# Notebook: fitting a nanobody to a mixed-charge helix and its neighboring loops

The site poses a chemical problem: one helix mixes acidic, basic and greasy residues within a few turns, while the loops beside it offer exposed backbone and another acid. A binder has to satisfy polar groups without setting like charges against each other. The target is a Bet v I/Major latex protein domain-containing protein from Naegleria, and the binder is a nanobody of 124 residues. Structures and outcomes alike are computed: each verdict reflects how good a model expects the interface to be, and no experiment stands behind it.

Target sequence: MSQQQTSAVANGKVYKSAVIPAPLESVWSLVRSFNGLPSWSGGVIASEIENNQSDNTIGCIRRLTIEGSDIPFRETLLAFDERNHSYSYDIVTSSLPITGYYATVSLKPVTDENKTFAEWSTEFYTQPEHLENCVKIVEGIFSGGLESLKKKFAK

Starting binder sequence: QVKLEESGGGSVQTGGSLRLTCAASGRTDGIASTGWFRQAPGKEREFVSGINYIENTTGYADSVKGRFTISRDNAKNTVDLQMNSLKPEDTAIYYCAASTGLRTDIYKVKFNYWGQGTQVTVSS

Backbone model:
């Protein structure tokens, strides 16, 4: 009668990093703006914080216009750590067939060279048949964003 | 940067078959769709077939349904177009295209990376 289909889930994880050729506080001053993603991450055309909230308020939602996407991505700021230079967010709405998405952007100093080590990571769930492609797509988004960030600070 | 290279083009007689291959290289991890287009002399480029990776779906132009089959090999980073029962009206330059856009309806995807094309000629 009915298909036994919807109980299977697969866990996707993505981790990308890059060394940004600029001091930590310079890179953080740009990256810390939750609403500022279009200024450094390629493929993000525009961002608005919903309901006229501050972009550093926990629980605010950024509405992203993504190049080539059917719908805007809506993402909630879940954690913000000014002292340790990181923030975390989820996805409320997107064109990807994923759930339980939790991502973190984190910066650390490379003290020997006065540069910045940037990390972008996520964990999410999807159906097994979508796992490989979703991982590759998210990898591309993160790698593209970090590459754009590197280029923005390139001398 | 995504680079696309087509191969497998050539000349065949009506009723013959050809297999085109599109090989992707460079930063391929963000590709969300791959498609095949064709352009006959004096005509506009038209969609032939495509794969959307987000939903694992395929699409075909009506003129090729049942004769052409698109397939993907993740290990080789290739997308193939098997073309059977070829007709003279299939004669065209065939282009591979890729998109990093997140649109899921393959018929509405806007492709932003293009190969140089490969000639397919089907004689009577």
């Amino acid at each position: 009668m009915s298909q036994q289909q919807t109980s299977a889930v697969a866990n996707g994880k993505v981790y990308k990093s890059a060394v940004i050729p600029a001091p930590l506080e310079s890179v953080w001053s740009l990256v810390r703006s939750f609403n500022g993603l279009p200024s450094w991450s390629g493929g993000v055309i525009a961002s608005e914080i919903e309901n006229n909230q501050s972009d550093n308020t926990i629980g605010c939602i950024r509405r992203l216009t993504i190049e080539g996407s059917d719908i805007p991505f809506r993402e909630t700021l879940l954690a913000f750590d000014e002292r340790n230079h990181s923030y975390s967010y989820d996805i409320v709405t997107s064109s990807l067939p994923i759930t339980g998405y939790y991502a973190t952007v984190s910066l650390k100093p490379v003290t020997d060279e006065n540069k910045t080590f940037a990390e972008w990571s996520t964990e999410f769930y999807t159906q097994p048949e979508h796992l490989e492609n979703c991982v590759k797509i998210v990898e591309g988004i993160f790698s593209g964003g970090l590459e754009s960030l590197k280029k923005k600070f390139a001398k | 940067q995504v680079k696309l290279e087509e191969s497998g083009g050539g000349s065949v007689q009506t009723g013959g078959s050809l297999r085109l291959t599109c090989a992707a290289s460079g930063r391929t991890d963000g590709i969300a769709s791959t498609g095949w287009f064709r352009q006959a002399p004096g005509k506009e480029r038209e969609f032939v077939s495509g794969i959307n990776y987000i939903e694992n779906t395929t699409g075909y132009a009506d003129s090729v349904k049942g004769r052409f089959t698109i397939s993907r090999d993740n290990a080789k980073n290739t997308v193939d177009l098997q073309m059977n029962s070829l007709k003279p009206e299939d004669t065209a330059i065939y282009y591979c295209a890729a998109s990093t856009g997140l649109r899921t309806d393959i018929y509405k995807v806007k492709f932003n990376y293009w190969g140089q094309g490969t000639q397919v000629t089907v004689s009577s």

Numbering simply runs along each chain as shown, not by an antibody scheme. On the target, the helix includes E129, N133, K136, I137 and E139; the loops include G68, D70 and S95. In the starting design, binder CDR2 and framework residues meet the helix around N133, CDR1 lies near E139, and CDR3 runs along the loops, where R103 forms a salt bridge with target D70.

## 1. Y53R

Binder Y53, in CDR2, packs against target N133 and hydrogen-bonds to it through its own backbone. The change swaps an aromatic ring for a long, charged chain. Variant Y53R on the binder: predicted affinity is greatly decreased relative to the best design so far, which stays the starting one. The model no longer settles on a placement it trusts, so there are no new contacts to read. Loss of the aromatic ring is a possible reason.

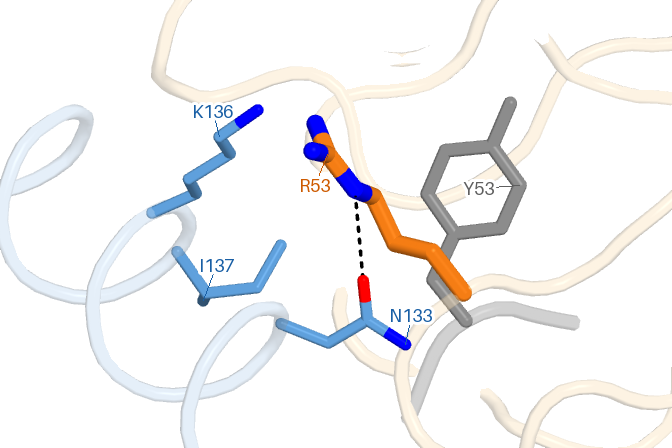
Close-up of Y53R with target N133, K136 and I137; the old side chain is gray, the new one orange and the target blue. Only one of the repeated predictions is pictured each time, with dashes for its possible hydrogen bonds; some don't hold up in repeat predictions, and the text doesn't count them.

## 2. A32I

Binder A32, in CDR1, makes only light contact with target I137. The change keeps the position greasy but adds bulk. The entry for A32I lists its predicted effect on binding as strongly unfavorable, and the starting design is kept. The mutant has no reliable modelled pose. Both side chains are nonpolar, so size is the likelier problem than polarity.

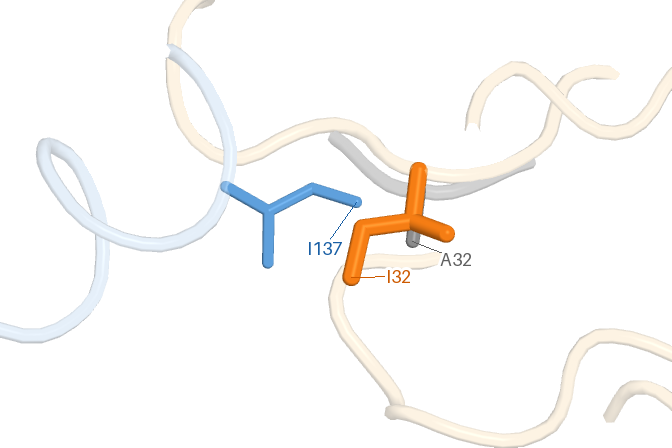
Close-up of A32I near target I137, with the variant laid onto the earlier design's pose.

## 3. G30L

Binder G30, also in CDR1, lightly touches target K136 and G140. Leucine brings a sizeable greasy side chain where there was none. Under G30L, predicted affinity for the target goes down steeply, and the best design so far is unchanged. No dependable placement emerges. The added side chain may simply need room that this close approach to the helix lacks.

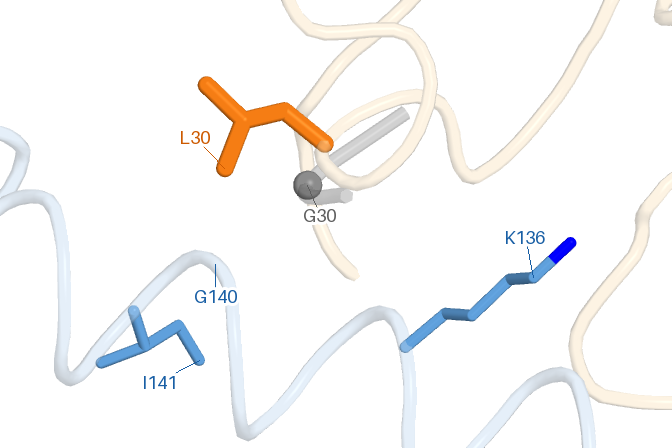
Close-up of G30L with target K136, G140 and I141.

## 4. I54M/R103Y

Two changes come together. Binder I54, in CDR2, packs on target L96 and P97. Binder R103, in CDR3, packs on target D70, forms a salt bridge with it and shares a backbone-to-backbone hydrogen bond with G68. From what the model says, I54M/R103Y likely diminishes binding, and the starting design carries on. The mutant's interface cannot be read with confidence. Tyrosine removes the positive charge facing D70, a plausible cost, but the pair cannot show which change matters.

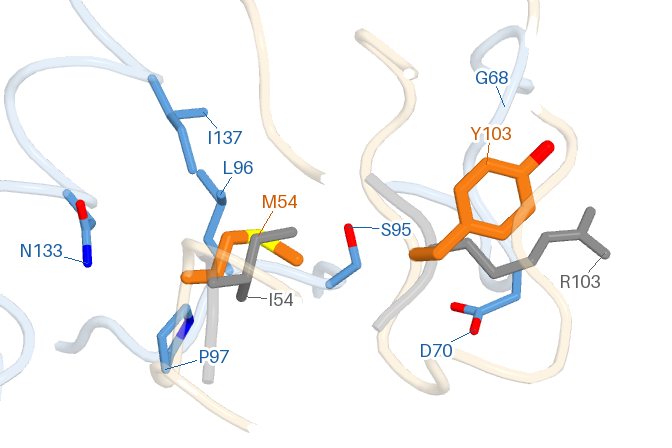
Close-up of I54M/R103Y with target residues including G68, D70, S95, L96 and P97.

## 5. E55Q/T104K

Binder E55, in CDR2, only grazes target H130. Binder T104, in CDR3, hydrogen-bonds to target D70 through both backbone and side chain. One change removes a negative charge; the other adds a positive one. The verdict on E55Q/T104K is improved binding, as a prediction, and this mutant becomes the best design so far.

Q55 still grazes H130. K104 keeps the backbone hydrogen bond to D70 and now packs on S95. Nearby, L102 gains a backbone-to-backbone hydrogen bond with D70, while R103 loses its salt bridge with D70 and its hydrogen bond with G68. A lysine close to an acid is sensible chemistry, but the gain belongs to the pair.

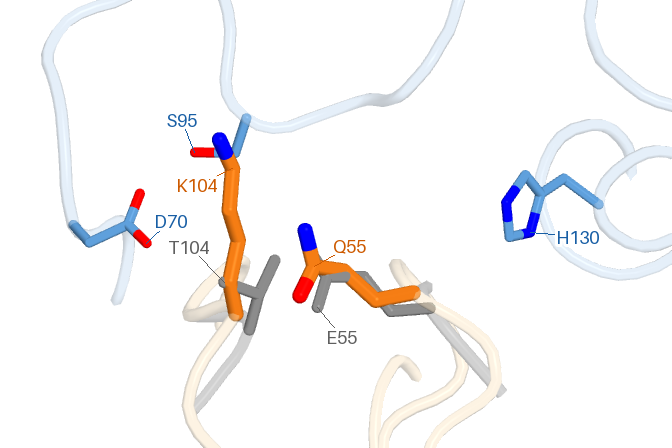
Close-up of E55Q/T104K with target D70, S95 and H130.

## 6. R103Y

In the new best design, binder R103 still packs on target D70 but no longer has the salt bridge. Here the tyrosine change is tried alone. If R103Y were made, binding of this binder to the target would probably be badly compromised, so E55Q/T104K remains the best design so far. The model offers no pose worth trusting. A bulky aromatic ring seems a poor substitute for a flexible polar chain beside this acid.

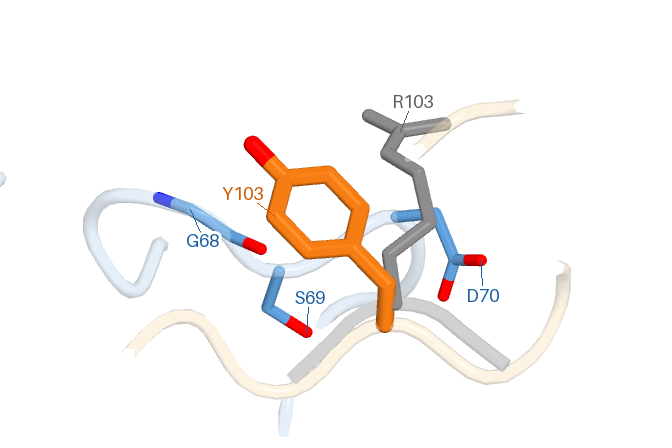
Close-up of R103Y with target G68, S69 and D70.

## 7. G101N/L102I

Both changes fall in CDR3. Binder G101 lightly touches target E67 and G68. Binder L102 packs on S69 and F73, and its backbone hydrogen-bonds to G68, D70 and S95. Variant G101N/L102I on the binder: predicted affinity is far lower than that of the best design so far, which stays put. The interface is not confidently modelled. Isoleucine is as greasy as leucine, so lost greasiness is an unlikely explanation; the added side chain at 101 may contribute, but the pair leaves this open.

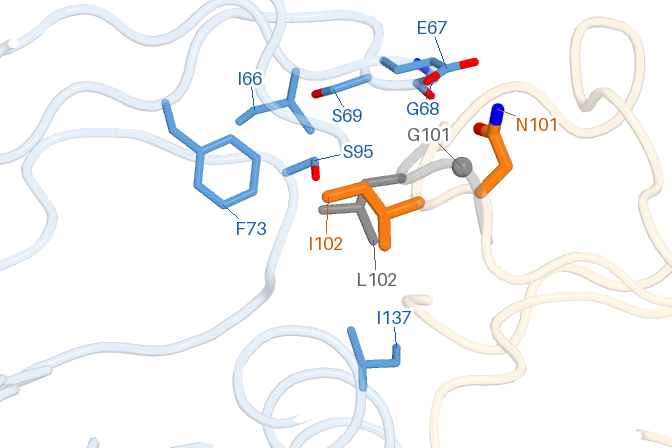
Close-up of G101N/L102I with target residues including E67, G68, S69, F73 and S95.

## 8. G30V/Y53S

Binder G30 now shares a backbone-to-backbone hydrogen bond with target K136, and Y53 keeps its packing and backbone hydrogen bond at N133. The entry for G30V/Y53S lists its predicted effect on binding as heavily unfavorable; the best design so far is retained. No convincing placement survives. Serine discards the aromatic ring and valine adds bulk at the glycine, so either change could be to blame.

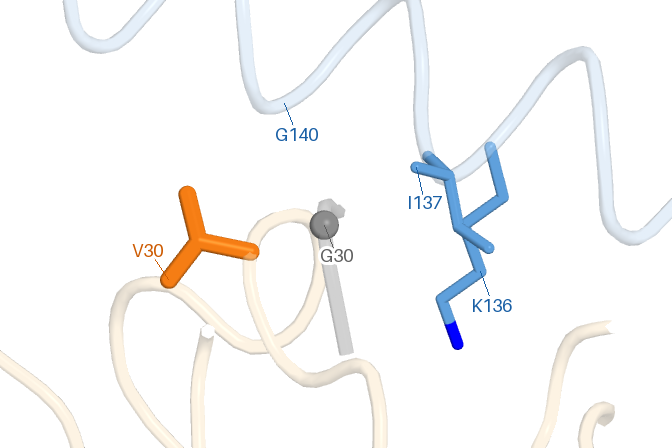
Close-up of G30V with target K136, I137 and G140.

## 9. D29Q/Y53R

Binder D29, in CDR1, packs on target E139 and G140 despite carrying the same charge as E139. Glutamine would remove that clash of charge. Y53, at N133, again becomes arginine. Under D29Q/Y53R, predicted affinity for the target drops sharply, and the best design so far stands. The model gives no firm pose. Y53R alone did equally badly in the starting design, so this result says little about D29Q.

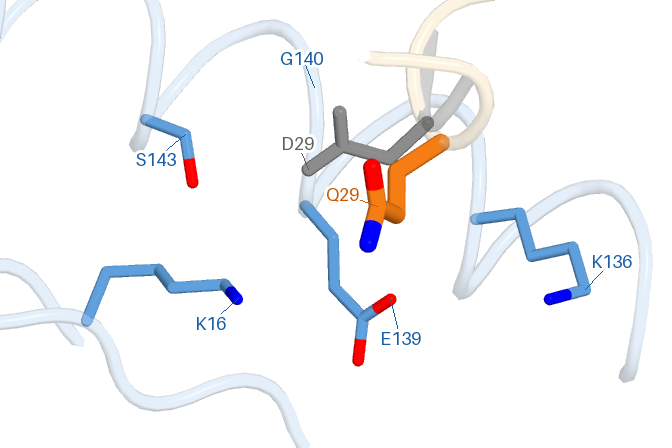
Close-up of D29Q with target K16, K136, E139, G140 and S143, with the variant laid onto the earlier design's pose.

## 10. G30E/G101F

Two glycines change. Binder G30 hydrogen-bonds backbone to backbone with target K136, and G101 lightly touches E67 and G68. Glutamate would place a negative charge near a lysine; phenylalanine adds a large ring. From what the model says, G30E/G101F very likely diminishes binding, by a wide margin, and nothing is carried forward. The binding mode becomes uncertain. Any attraction to K136 evidently does not rescue the pair, and added bulk at both glycines is a fair suspicion.

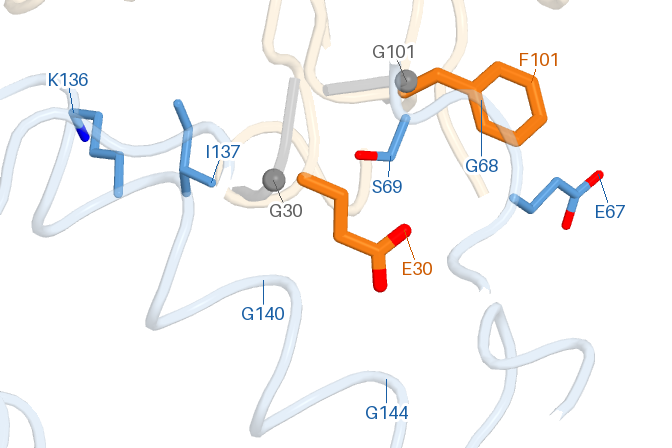
Close-up of G30E/G101F with target residues including E67, G68, K136 and G140, with the variant laid onto the earlier design's pose.

## 11. G30E/L102P

The same glutamate at binder position 30, near target K136, is joined by proline at 102, where leucine packs on S69 and F73 and its backbone bonds to G68, D70 and S95. The verdict on G30E/L102P is much reduced binding, as predicted, and the best design so far holds its place. No trustworthy contacts remain to compare. Proline lacks a backbone N–H and so can support fewer backbone hydrogen bonds, though G30E may share the blame.

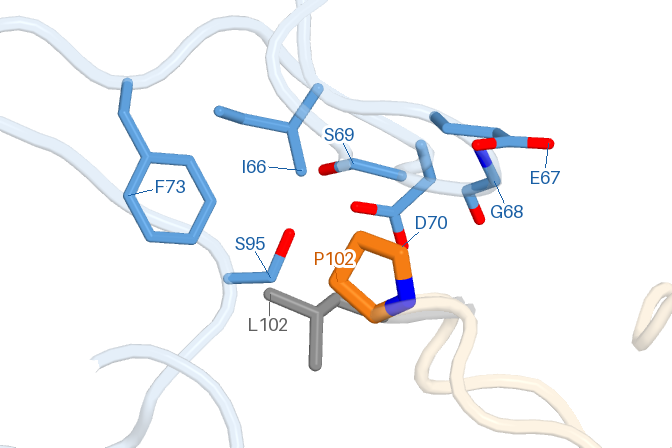
Close-up of L102P with target residues including G68, S69, D70, F73 and S95, with the variant laid onto the earlier design's pose.

## 12. G30Y/K104P

Binder G30 keeps its backbone pairing with target K136; K104 hydrogen-bonds to D70 through its backbone and packs on S95. If G30Y/K104P were made, binding to the target would probably be severely compromised, and the best design so far goes on unchanged. The modelled pose is again unreliable. Tyrosine adds bulk at 30, while proline removes the lysine's charge; the two effects cannot be separated.

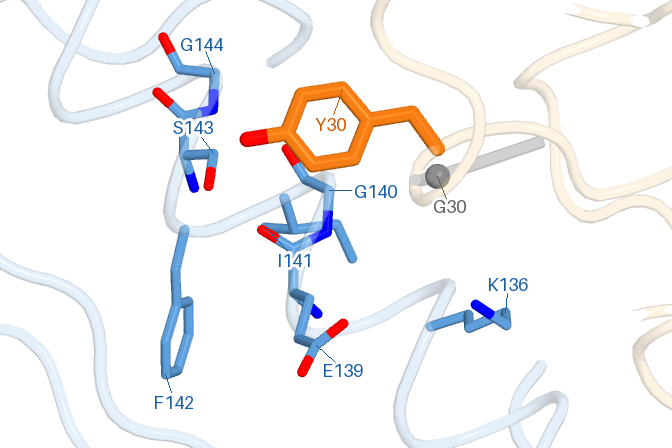
Close-up of G30Y with target residues including K136, E139, G140 and S143, with the variant laid onto the earlier design's pose.

## 13. R103Q

Binder R103 packs on target D70. Glutamine keeps a flexible polar chain but gives up the positive charge. Variant R103Q on the binder: predicted affinity is increased relative to the best design so far, and this mutant takes its place. Q103 still packs on D70. A neutral polar chain appears sufficient here, although the unchanged contact does not itself explain the gain.

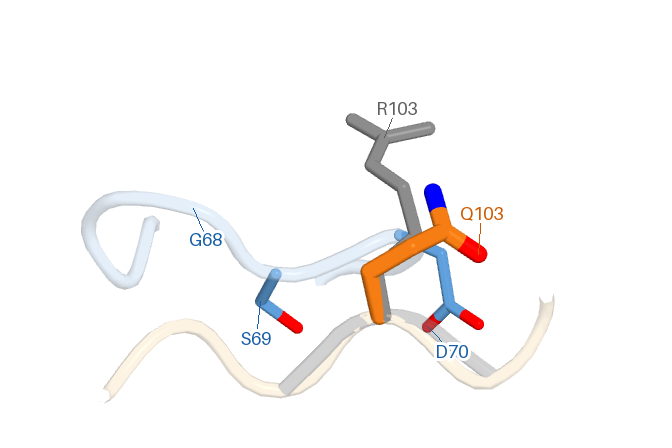
Close-up of R103Q with target G68, S69 and D70.

## 14. I31N

Binder I31, in CDR1, lightly touches target I137. The change replaces a greasy side chain with a polar one. The entry for I31N lists its predicted effect on binding as unfavorable, and R103Q stays in the best design so far. N31 makes the same light contact. Polar asparagine may suit the neighboring isoleucine less well, but the contacts barely account for the loss.

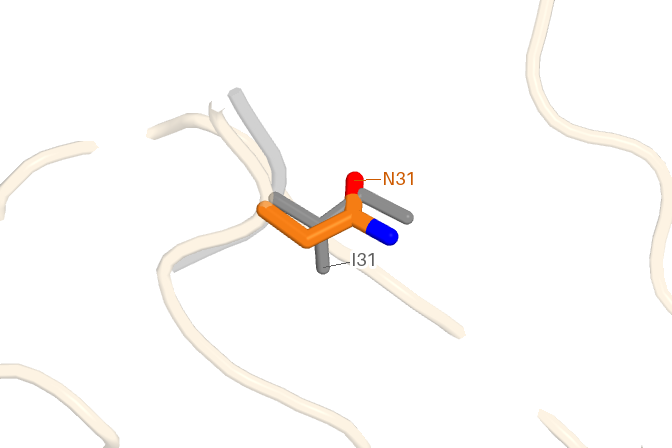
Close-up of I31N; no target residue lies close enough to be drawn.

## 15. D29N/L102G

Binder D29 packs on target E139 and G140. L102 packs on S69 and F73, with backbone hydrogen bonds to D70 and S95. Under D29N/L102G, predicted affinity for the target falls dramatically, and the best design so far is kept. The model cannot place the mutant confidently. Glycine removes the greasy side chain that meets F73, a likely cost, but D29N is not tested separately.

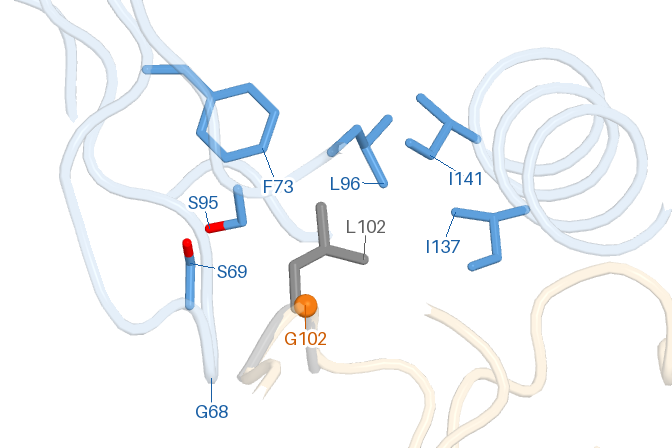
Close-up of L102G with target residues including S69, F73, S95 and L96, with the variant laid onto the earlier design's pose.

## 16. D29E/K104T

Binder D29 packs on target E139 and G140. K104 packs on D70, forms a salt bridge with it and hydrogen-bonds to it through its backbone. From what the model says, D29E/K104T likely has no real effect on binding, and the best design so far is not replaced. E29 packs only on E139, and T104 merely brushes D70 and S95. The lost salt bridge would suggest a penalty; the contacts do not explain why none appears.

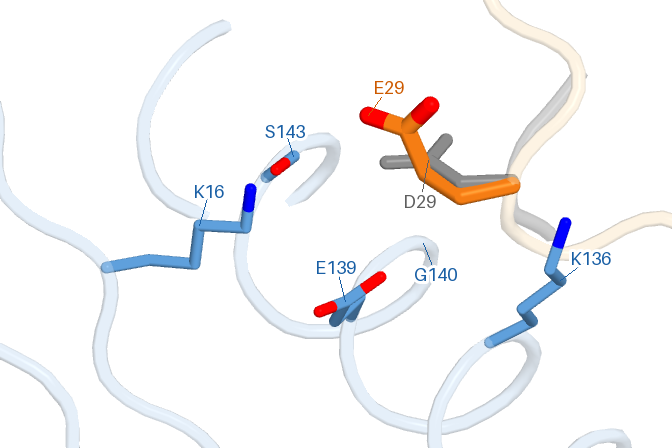
Close-up of D29E with target K16, K136, E139, G140 and S143.

## What this target wants from a binder

The overall best is the starting design with E55Q, T104K and R103Q. It is predicted to be far better than the start, with moderate confidence in its interface.

Final binder sequence: QVKLEESGGGSVQTGGSLRLTCAASGRTDGIASTGWFRQAPGKEREFVSGINYIQNTTGYADSVKGRFTISRDNAKNTVDLQMNSLKPEDTAIYYCAASTGLQKDIYKVKFNYWGQGTQVTVSS

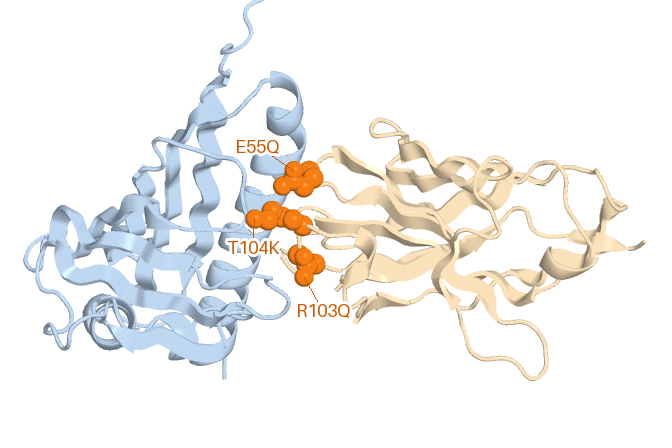
The whole final complex, with the target pale blue, the binder pale orange and the side chains that differ from the start as orange spheres.

The predictions favor keeping an aromatic tyrosine at binder 53, against target N133: arginine fails alone, and serine fails in a pair. They favor glycine at 30, near K136, where leucine fails alone and valine, glutamate and tyrosine fail in pairs. Small alanine at 32 and greasy isoleucine at 31 also look worth keeping near I137.

In CDR3, leucine at 102 is the sensible default, with its side chain on S69 and F73 and its backbone bonded to D70 and S95. Its replacements, like those of G101, all fail, but only in pairs. At 103, beside D70, a flexible polar chain is favored: glutamine over arginine, and either over tyrosine. At 104, lysine offers charge pairing with D70, yet threonine does about as well when paired with D29E, so its advantage is unproven.

The like charges of D29 and E139 look like an obvious fault, but no trial isolates a neutral replacement. The clearest things to avoid are bulk at 30 and 32, arginine at 53 and an aromatic ring at 103.